# Minibinder variants against UniProt B1L550

A glutamate stood out at this site on the target, the protein with UniProt accession B1L550: a charged side chain sharing a helix with a hydrophobic leucine and isoleucine. A 116-residue minibinder faced that helix and the nearby loops, mainly through its strands.

Target sequence: MRLPEELLERARDIHSEAPSHRIKLDRVGSFGLKVPVEFKGFLLLAEADVWVSLPEGRRGVDLSRQVEAIYELSNPPKDPFSLCREAAISLLEKLNYADSSGVSIRFDAPLQDGESLKYYGVEISSIASDEIINKIRVEILGMTACPCTAELIRAYKSSEIAATHTQRSLGILEVSTKAEHPDPDKLASIIERAMSSPLRTYTKRPDEGGLVIRSLSNARLAEDVVREMIHLFLEEFGHLPEDTHILAAVRSMESVHMHDIYAERSFSLDEIRKEISSH

Starting binder: STIRVHMIVYGKEVWIMIYFTGVPEEVKEKVLEKLLEEIRKIAEELGVTIEYTIYVENGEIRVFIYVKGDDPEKLLEAIARIIELAAELAKKLGDPERAKELKERAKEYIERLKKE

In silico complex, binder last:
């Protein structure tokens, strides 16, 4: 059923009125939108959030224009980074009362794993105001091996046994920058290389043995996984603007405990360089 | 105010959003003609890419201007001239105080961008 258009002339425009309480809002948005994206030749289903600021003198946001801003750009499907940035700009174009906008896009990224694929989590965002701030968070599982138990077992009976517990660990890199979003595959690679070994979708027995030997030979504390992630990040992305902010973290699902271990460091590029150079 | 300006900078790309409110119906076409003519001149004279979209509804004119250029000095000059054009239009629309405010803001924007 479609209502007569002449009603638009008689109805109040509720959104453009002043509110009873003149309080600005930081984020007014439409969250959980399903959008298609094209990433590395794959058509993926992503989830998006879109929002704008709302000044104290405006009662409401034109929510249909918010949804329109991203959906117009999502057909045909395209690269999620371009979609994210362009939608953030389009929000300010369509919603002229806003001082800032934001778009987040979340998807599982494919990564080649032998003859099959594995996936890692990606969330990107672009926040537009008088500049654009790009943020990316990458999460990927790897294998860690405990060096403390390995040393204890080595000392037992003069080390005829090479063993330690291994477990899955979730590595996290989050980057906020005025530059373009870092390549998520490079962030995922940094996380995996910092672990004792990557995880595989499947493996045959000779390759599985190799993975186990690799992890035992590269046993690392969760703390040292985070330190290695930072070291590798600086090698690959030290060229980003100095006010770029990074969070590096690991959550290790320790196989011999009922609980997880967590390690984290956040820093700007400027901050970490001064810290390293002072030693 | 009769004119509001919002600017977004990202690398070599700049978006300038100009909102005109309360433009008398009899001068709308002249405002649009002047705006388009000057934007075209700026793009030709400075060798920058300029694209624009104009919406006219309910007594409001909204102009979205996209500017891209490899030469930072030409890019800054294009931005300055676009904001000065907005100030000139504010004066012709009978708001000389707003024209003065826009010119002051143009200087502030340009100085901030030069430092970056």
């Amino acid at each position: 059923m479609r209502l007569p258009e002449e009603l638009l002339e008689r109805a109040r425009d509720i959104h453009s009125e002043a509110p009873s309480h003149r309080i600005k809002l930081d984020r007014v948005g439409s969250f959980g939108l399903k959008v298609p994206v094209e990433f590395k030749g794959f058509l993926l289903l992503a989830e998006a959030d879109v929002w704008v600021s709302l000044p104290e003198g405006r009662r409401g946001v034109d929510l249909s224009r918010q949804v329109e801003a991203i959906y117009e750009l999502s057909n045909p499907p395209k690269d999620p980074f371009s979609l994210c940035r362009e939608a953030a700009i389009s929000l300010l174009e369509k919603l002229n009362y806003a001082d800032s906008s934001g778009v987040s896009i979340r998807f599982d990224a494919p990564l080649q794993d032998g003859e099959s694929l594995k996936y890692y989590g990606v969330e990107i965002s672009s926040i537009a105001s008088d500049e654009i701030i790009n943020k990316i968070r990458v999460e990927i599982l790897g294998m860690t091996a405990c060096p403390c138990t390995a040393e204890l077992i080595r000392a037992y009976k003069s080390s005829e046994i090479a063993a330690t517990h291994t477990q899955r660990s979730l590595g996290i890199l989050e980057v906020s920058t005025k530059a373009e979003h870092p390549d998520p595959d490079k962030l995922a690679s940094i996380i995996e290389r910092a672990m004792s070994s990557p995880l595989r979708t499947y493996t045959k027995r000779p390759d599985e043995g190799g993975l186990v030997i690799r992890s035992l030979s590269n046993a690392r504390l969760a703390e040292d996984v985070v330190r290695e992630m930072i070291h590798l990040f600086l090698e690959e992305f030290g060229h980003l603007p100095e006010d770029t902010h990074i969070l590096a973290a690991v959550r290790s699902m320790e196989s011999v405990h009922m609980h997880d271990i967590y390690a984290e460091r956040s820093f700007s590029l400027d901050e970490i360089r001064k810290e390293i150079s002072s030693h | 105010s009769t004119i509001r300006v919002h600017m977004i900078v990202y690398g070599k790309e700049v978006w300038i959003m100009i909102y005109f409110t309360g433009v008398p119906e009899e001068v709308k076409e002249k405002v649009l003609e002047k705006l388009l003519e000057e934007i075209r001149k700026i793009a030709e004279e400075l060798g920058v890419t300029i694209e624009y979209t104009i919406y006219v509804e309910n007594g409001e004119i909204r102009v979205f201007i996209y500017v891209k250029g490899d030469d930072p000095e030409k890019l800054l000059e294009a931005i300055a001239r676009i904001i000065e054009l907005a100030a000139e239009l504010a004066k012709k629309l009978g708001d000389p105080e707003r024209a003065k405010e826009l010119k002051e803001r143009a200087k502030e924007y340009i100085e901030r961008l030069k430092k970056e």

All structures and effects on binding here were computed predictions, not measurements. Each mutant was made from the running best, initially the starting binder.

## Arg4Trp + Met17Tyr

The Arg4Trp + Met17Tyr variant was dropped, as it was predicted to bind far worse. On the binder's first strand, Arg4 had hydrogen-bonded to the backbone of target Asn96; on its second, Met17 had rested against target Leu92 and Glu93. The mutant could not be placed reliably. The rings may have crowded the interface, but neither could be blamed alone.

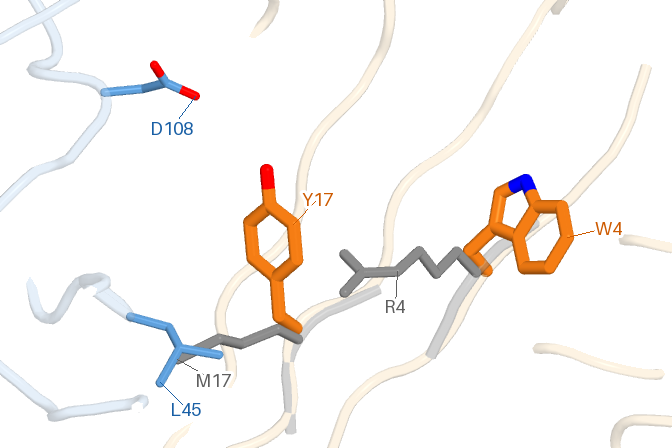
Arg4Trp + Met17Tyr near target Leu45 and Asp108, with the old binder overlaid on the new pose, old side chains gray, new ones orange and target residues blue. Dashes in these pictures mark polar contacts in a single prediction; the text follows the consensus of the predictions, so the two can differ.

## Arg62Ile

The Arg62Ile variant was predicted to bind far less tightly than the running best and was discarded. Binder Arg62, on the fourth strand, had lain against target Asn96 and hydrogen-bonded to the backbone of target Glu93, despite the like charge of target Arg65 nearby. Isoleucine left no dependable binding mode, suggesting that arginine's reach and polarity outweighed the repulsion.

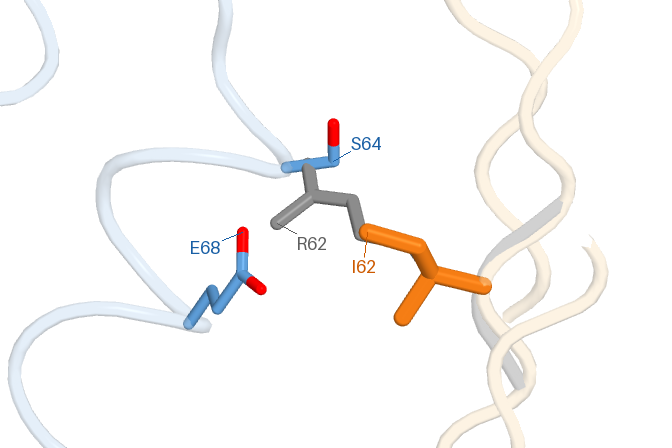
Arg62Ile with target Ser64 and Glu68, the old binder superimposed on the new pose.

## Met17His + Tyr19Asn

With Met17His + Tyr19Asn, the modelled complex seemed far more loosely bound, and neither replacement was kept. These second-strand binder residues had covered target Leu92 and Glu93 (Met17) and target Asn96 (Tyr19). The mutant's placement was uncertain, perhaps because the more polar pair offered too little packing surface.

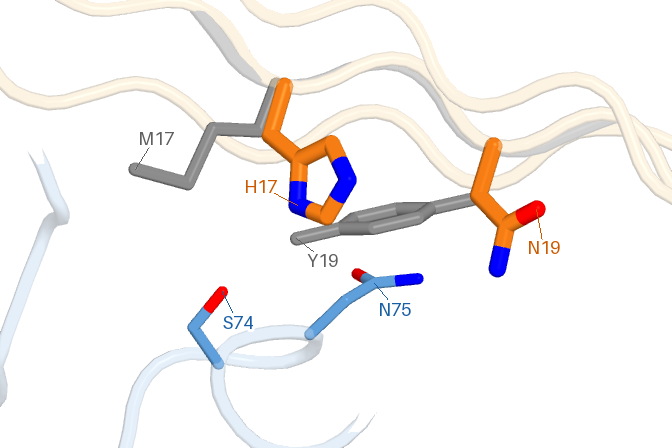
Met17His + Tyr19Asn with target Ser74 and Asn75, the old binder overlaid on the new pose.

## Met17Phe + Thr21Tyr

Placed in the running best, Met17Phe + Thr21Tyr seemed favorable to predicted binding, and both were carried forward. Binder Phe17 lay against target Leu92 and Glu93, as methionine had. In a binder loop, Tyr21 grazed target Asn96, where threonine had made no lasting contact. Binder His6 also gained packing against target Leu92, and binder Tyr109 against target Asp130. Broader aromatic surfaces may have improved the fit, though the two contributions were not separated.

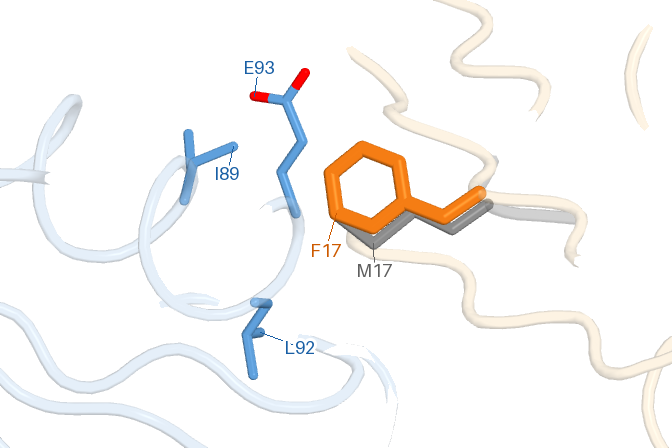
Met17Phe beside target Ile89, Leu92 and Glu93.

## Tyr10Asn + Tyr21Thr

The Tyr10Asn + Tyr21Thr variant was dropped, with far worse predicted binding. Binder Tyr10, on the first strand, had nestled against target Arg85 and Ile132 and hydrogen-bonded to target Asn134. Asparagine was probably too short to do both jobs, but no trustworthy pose emerged, and the mutant also gave up binder Tyr21, which had brushed target Asn96.

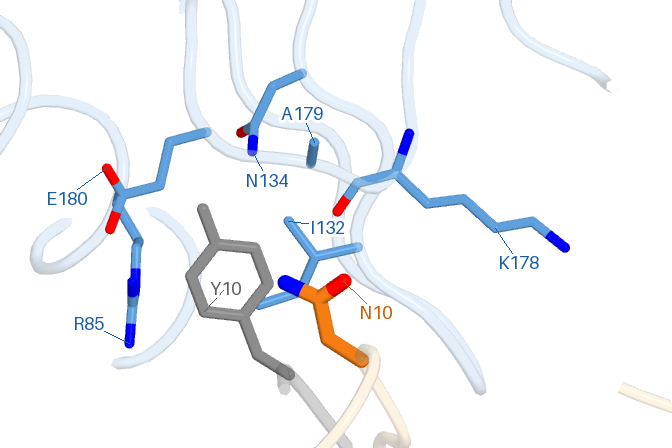
Tyr10Asn among target Arg85, Ile132, Asn134 and Lys178.

## Tyr10Arg + Tyr21Thr

The Tyr10Arg + Tyr21Thr variant was expected to bind far less tightly than the running best and was set aside. It lacked the same two binder tyrosines and found no convincing position. Arginine had length but no aromatic ring, and in the original pose its charge might have been repelled by target Arg85.

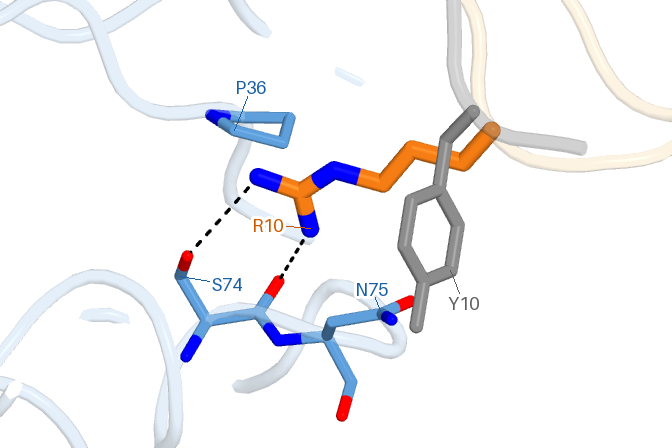
Tyr10Arg with target Pro36, Ser74 and Asn75, the old binder superimposed on the new pose.

## His6Gln + Phe17Asn

With His6Gln + Phe17Asn, the modelled complex seemed about as tightly bound, so the running best stood. On the binder's first strand, His6 had contacted target Leu92 and Asp99 and hydrogen-bonded to the backbone of target Ser129. Gln6 bonded instead to the backbone of target Ala98 and Asp99. Binder Asn17 only skimmed target Leu92, losing phenylalanine's packing there and on target Glu93.

Elsewhere, binder Tyr19 gained a hydrogen bond to the backbone of target Asn96, binder Tyr55 gained one to target Glu93, and binder Arg62 was no longer close to target Arg65. These shifts may have offset the lost ring.

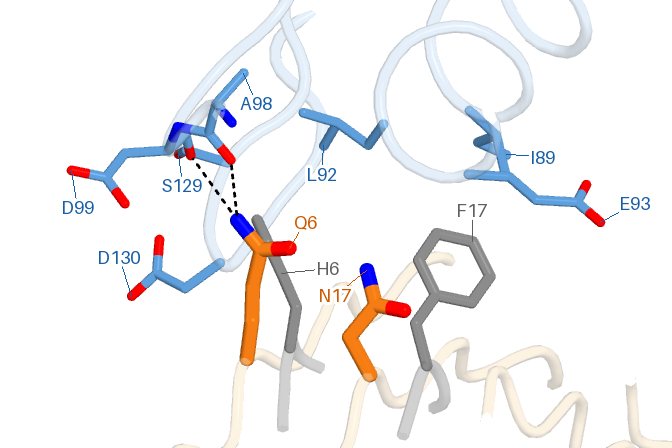
His6Gln + Phe17Asn with target Leu92, Glu93, Ala98, Asp99 and Ser129.

## Tyr10Lys + Tyr21Thr

In the running best, Tyr10Lys + Tyr21Thr seemed highly unfavorable to predicted binding and was not kept. The binding mode was again unresolved. Lysine presumably could not replace the ring against target Arg85 and Ile132. Every replacement of binder Tyr10 came with Tyr21Thr, however, so its own cost remained an inference.

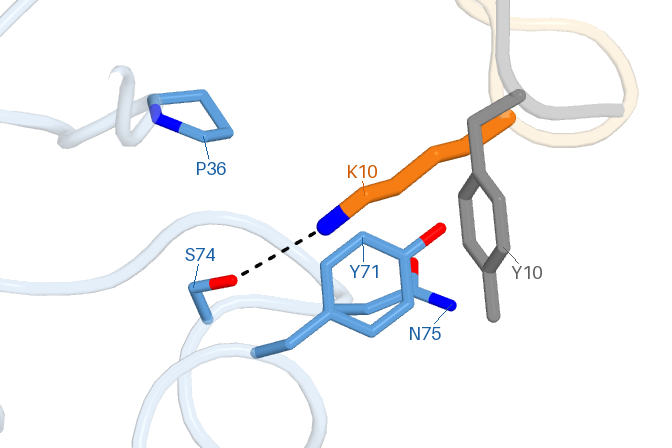
Tyr10Lys with target Pro36, Tyr71, Ser74 and Asn75, the old binder overlaid on the new pose.

## Phe17Trp + Tyr21Thr

The Phe17Trp + Tyr21Thr variant was dropped, being computed to bind worse. Binder Phe17 had covered target Leu92 and Glu93, whereas the mutant's contacts were too uncertain to assign. Tryptophan may have been too bulky against the helix, though losing binder Tyr21 beside target Asn96 could also have mattered.

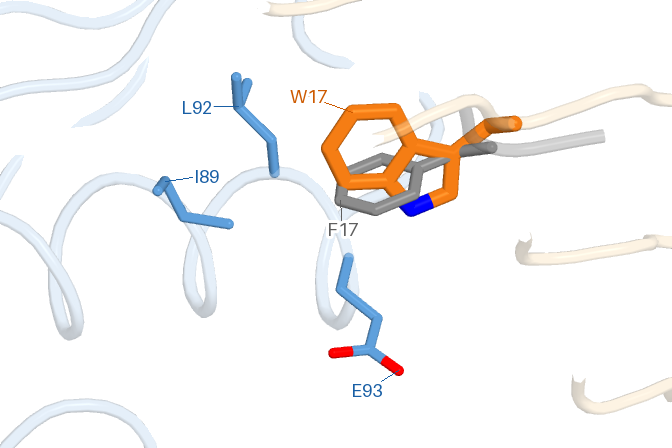
Phe17Trp beside target Ile89, Leu92 and Glu93.

## His6Arg + Met7Val

The His6Arg + Met7Val variant was predicted to bind more tightly than the running best and took its place. Binder Arg6 stayed against target Leu92 and traded histidine's hydrogen bond to the backbone of target Ser129 for bonds to the backbone of target Asn96 and Ala98. Next along the strand, Val7 only brushed target Ser129 and Asp130, as methionine had.

Arginine is well suited to donating hydrogen bonds to a loop's carbonyls, which may explain the gain, but a contribution from valine could not be excluded. The gain came despite lost salt bridges from binder Arg4 to target Asp99 and from binder Arg112 to target Asp130, which also lost its contact with binder Tyr109.

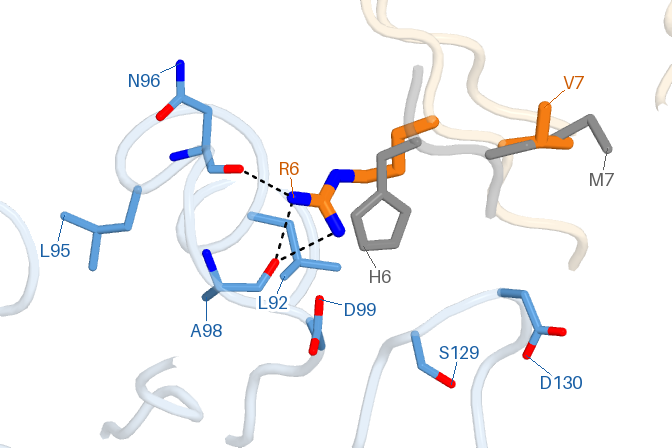
His6Arg + Met7Val with target Leu92, Asn96, Ala98, Ser129 and Asp130.

## Phe64Arg

With Phe64Arg, the modelled complex seemed far more tightly bound, and the mutant became the running best. On the binder's fourth strand, Phe64 had pressed a nonpolar ring against target Glu93. Arg64 formed a salt bridge with it, and pairing that charge was the likely benefit. Binder Ile8 and Phe17 also gained packing against target Ile89, while binder Glu57 formed a salt bridge with target Arg65.

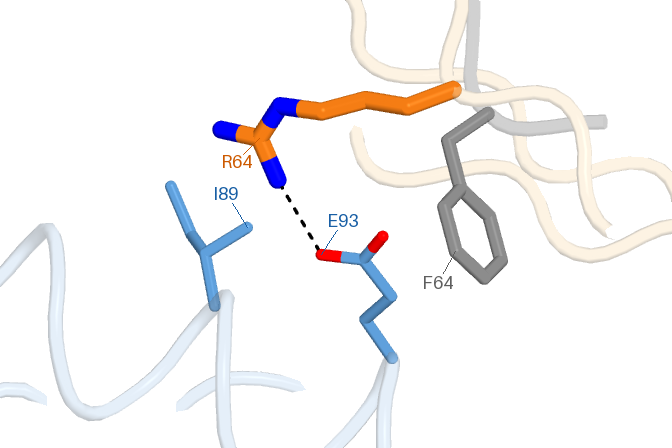
Phe64Arg beside target Ile89 and Glu93.

## Arg6Met

Placed in the running best, Arg6Met seemed unfavorable to predicted binding, so arginine stayed. Binder Met6 made only glancing contact with target Leu92, Ala98, Asp99 and Ser129, and could not supply arginine's hydrogen bonds to the target backbone. Binder Arg62 also lost a salt bridge with target Glu93. New polar contacts from binder Arg4 and Tyr19 apparently did not compensate.

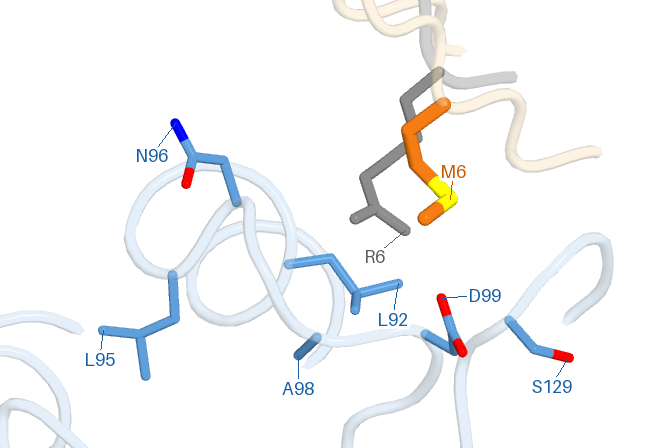
Arg6Met with target Leu92, Asn96, Ala98, Asp99 and Ser129.

## Phe17His

The Phe17His variant was dropped for worse predicted binding. Binder Phe17 had spanned target Ile89 and Glu93; histidine kept only the glutamate contact. Binder Ile8 also left target Ile89 and gained contact with target Glu131. The smaller, more polar ring probably covered this hydrophobic part of the helix less well.

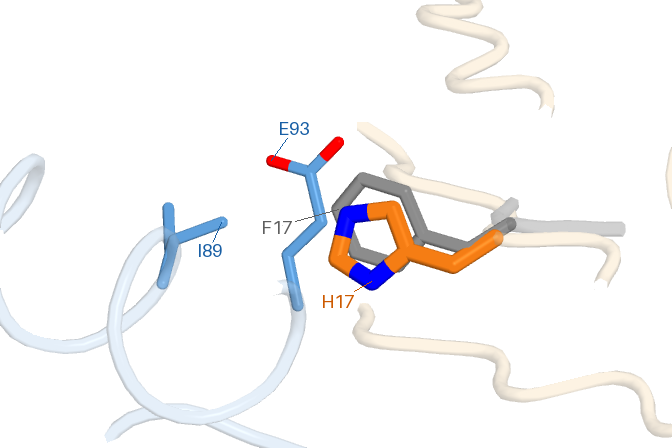
Phe17His beside target Ile89 and Glu93.

## Arg4Gln

The Arg4Gln variant was predicted to bind slightly more tightly than the running best and was kept. Binder Gln4 preserved arginine's hydrogen bond to the backbone of target Asn96 and added one to its side chain. Amides can both donate and accept hydrogen bonds, which may account for the small gain.

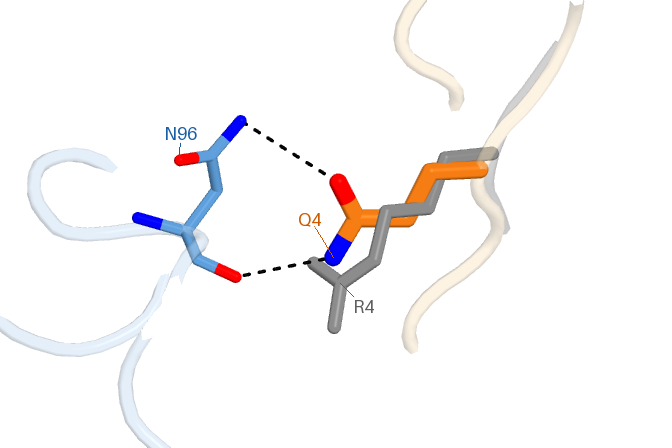
Arg4Gln beside target Asn96.

## The overall best and what the target wanted

The best design carried Arg4Gln + His6Arg + Met7Val + Met17Phe + Thr21Tyr + Phe64Arg. It was predicted to bind far better than the start, with a confidently modelled interface.

Final binder: STIQVRVIVYGKEVWIFIYFYGVPEEVKEKVLEKLLEEIRKIAEELGVTIEYTIYVENGEIRVRIYVKGDDPEKLLEAIARIIELAAELAKKLGDPERAKELKERAKEYIERLKKE

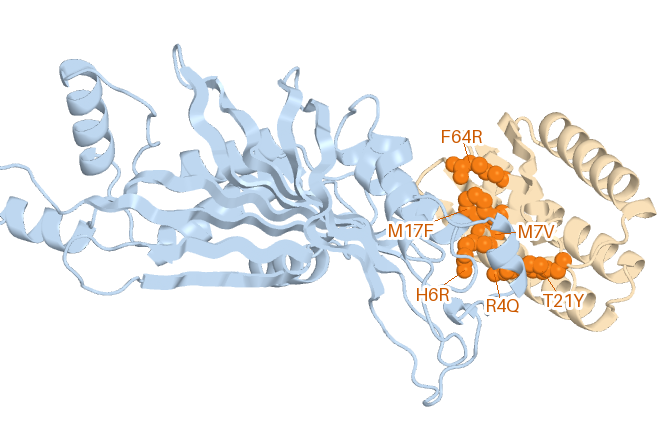
The whole final complex, with the target pale blue, the binder pale orange and side chains that differ from the start as orange spheres.

Along the target helix, the predictions favored arginines at binder positions 62 and 64, both paired with target Glu93, with the clearest single gain at 64. Binder Glu57 met target Arg65, while binder Ile8, Trp15 and Phe17 covered target Ile89. Phenylalanine was preferred to histidine at 17, although asparagine was tolerated alongside Gln6 in an earlier background.

At the loop around target Asn96, the predictions favored hydrogen-bonding side chains: binder Gln4 and Arg6, accompanied by Tyr19 and Tyr21. Further along the first strand, binder Val9 bonded backbone to backbone with target Asp130, and binder Tyr10 combined packing against target Arg85 and Ile132 with a hydrogen bond to target Asn134.

The predictions disfavored nonpolar methionine at binder position 6 and isoleucine at 62. On the less direct evidence of paired replacements, they also argued against tryptophan at 4, rings larger than phenylalanine at 17, and giving up the tyrosines at 10 and 19.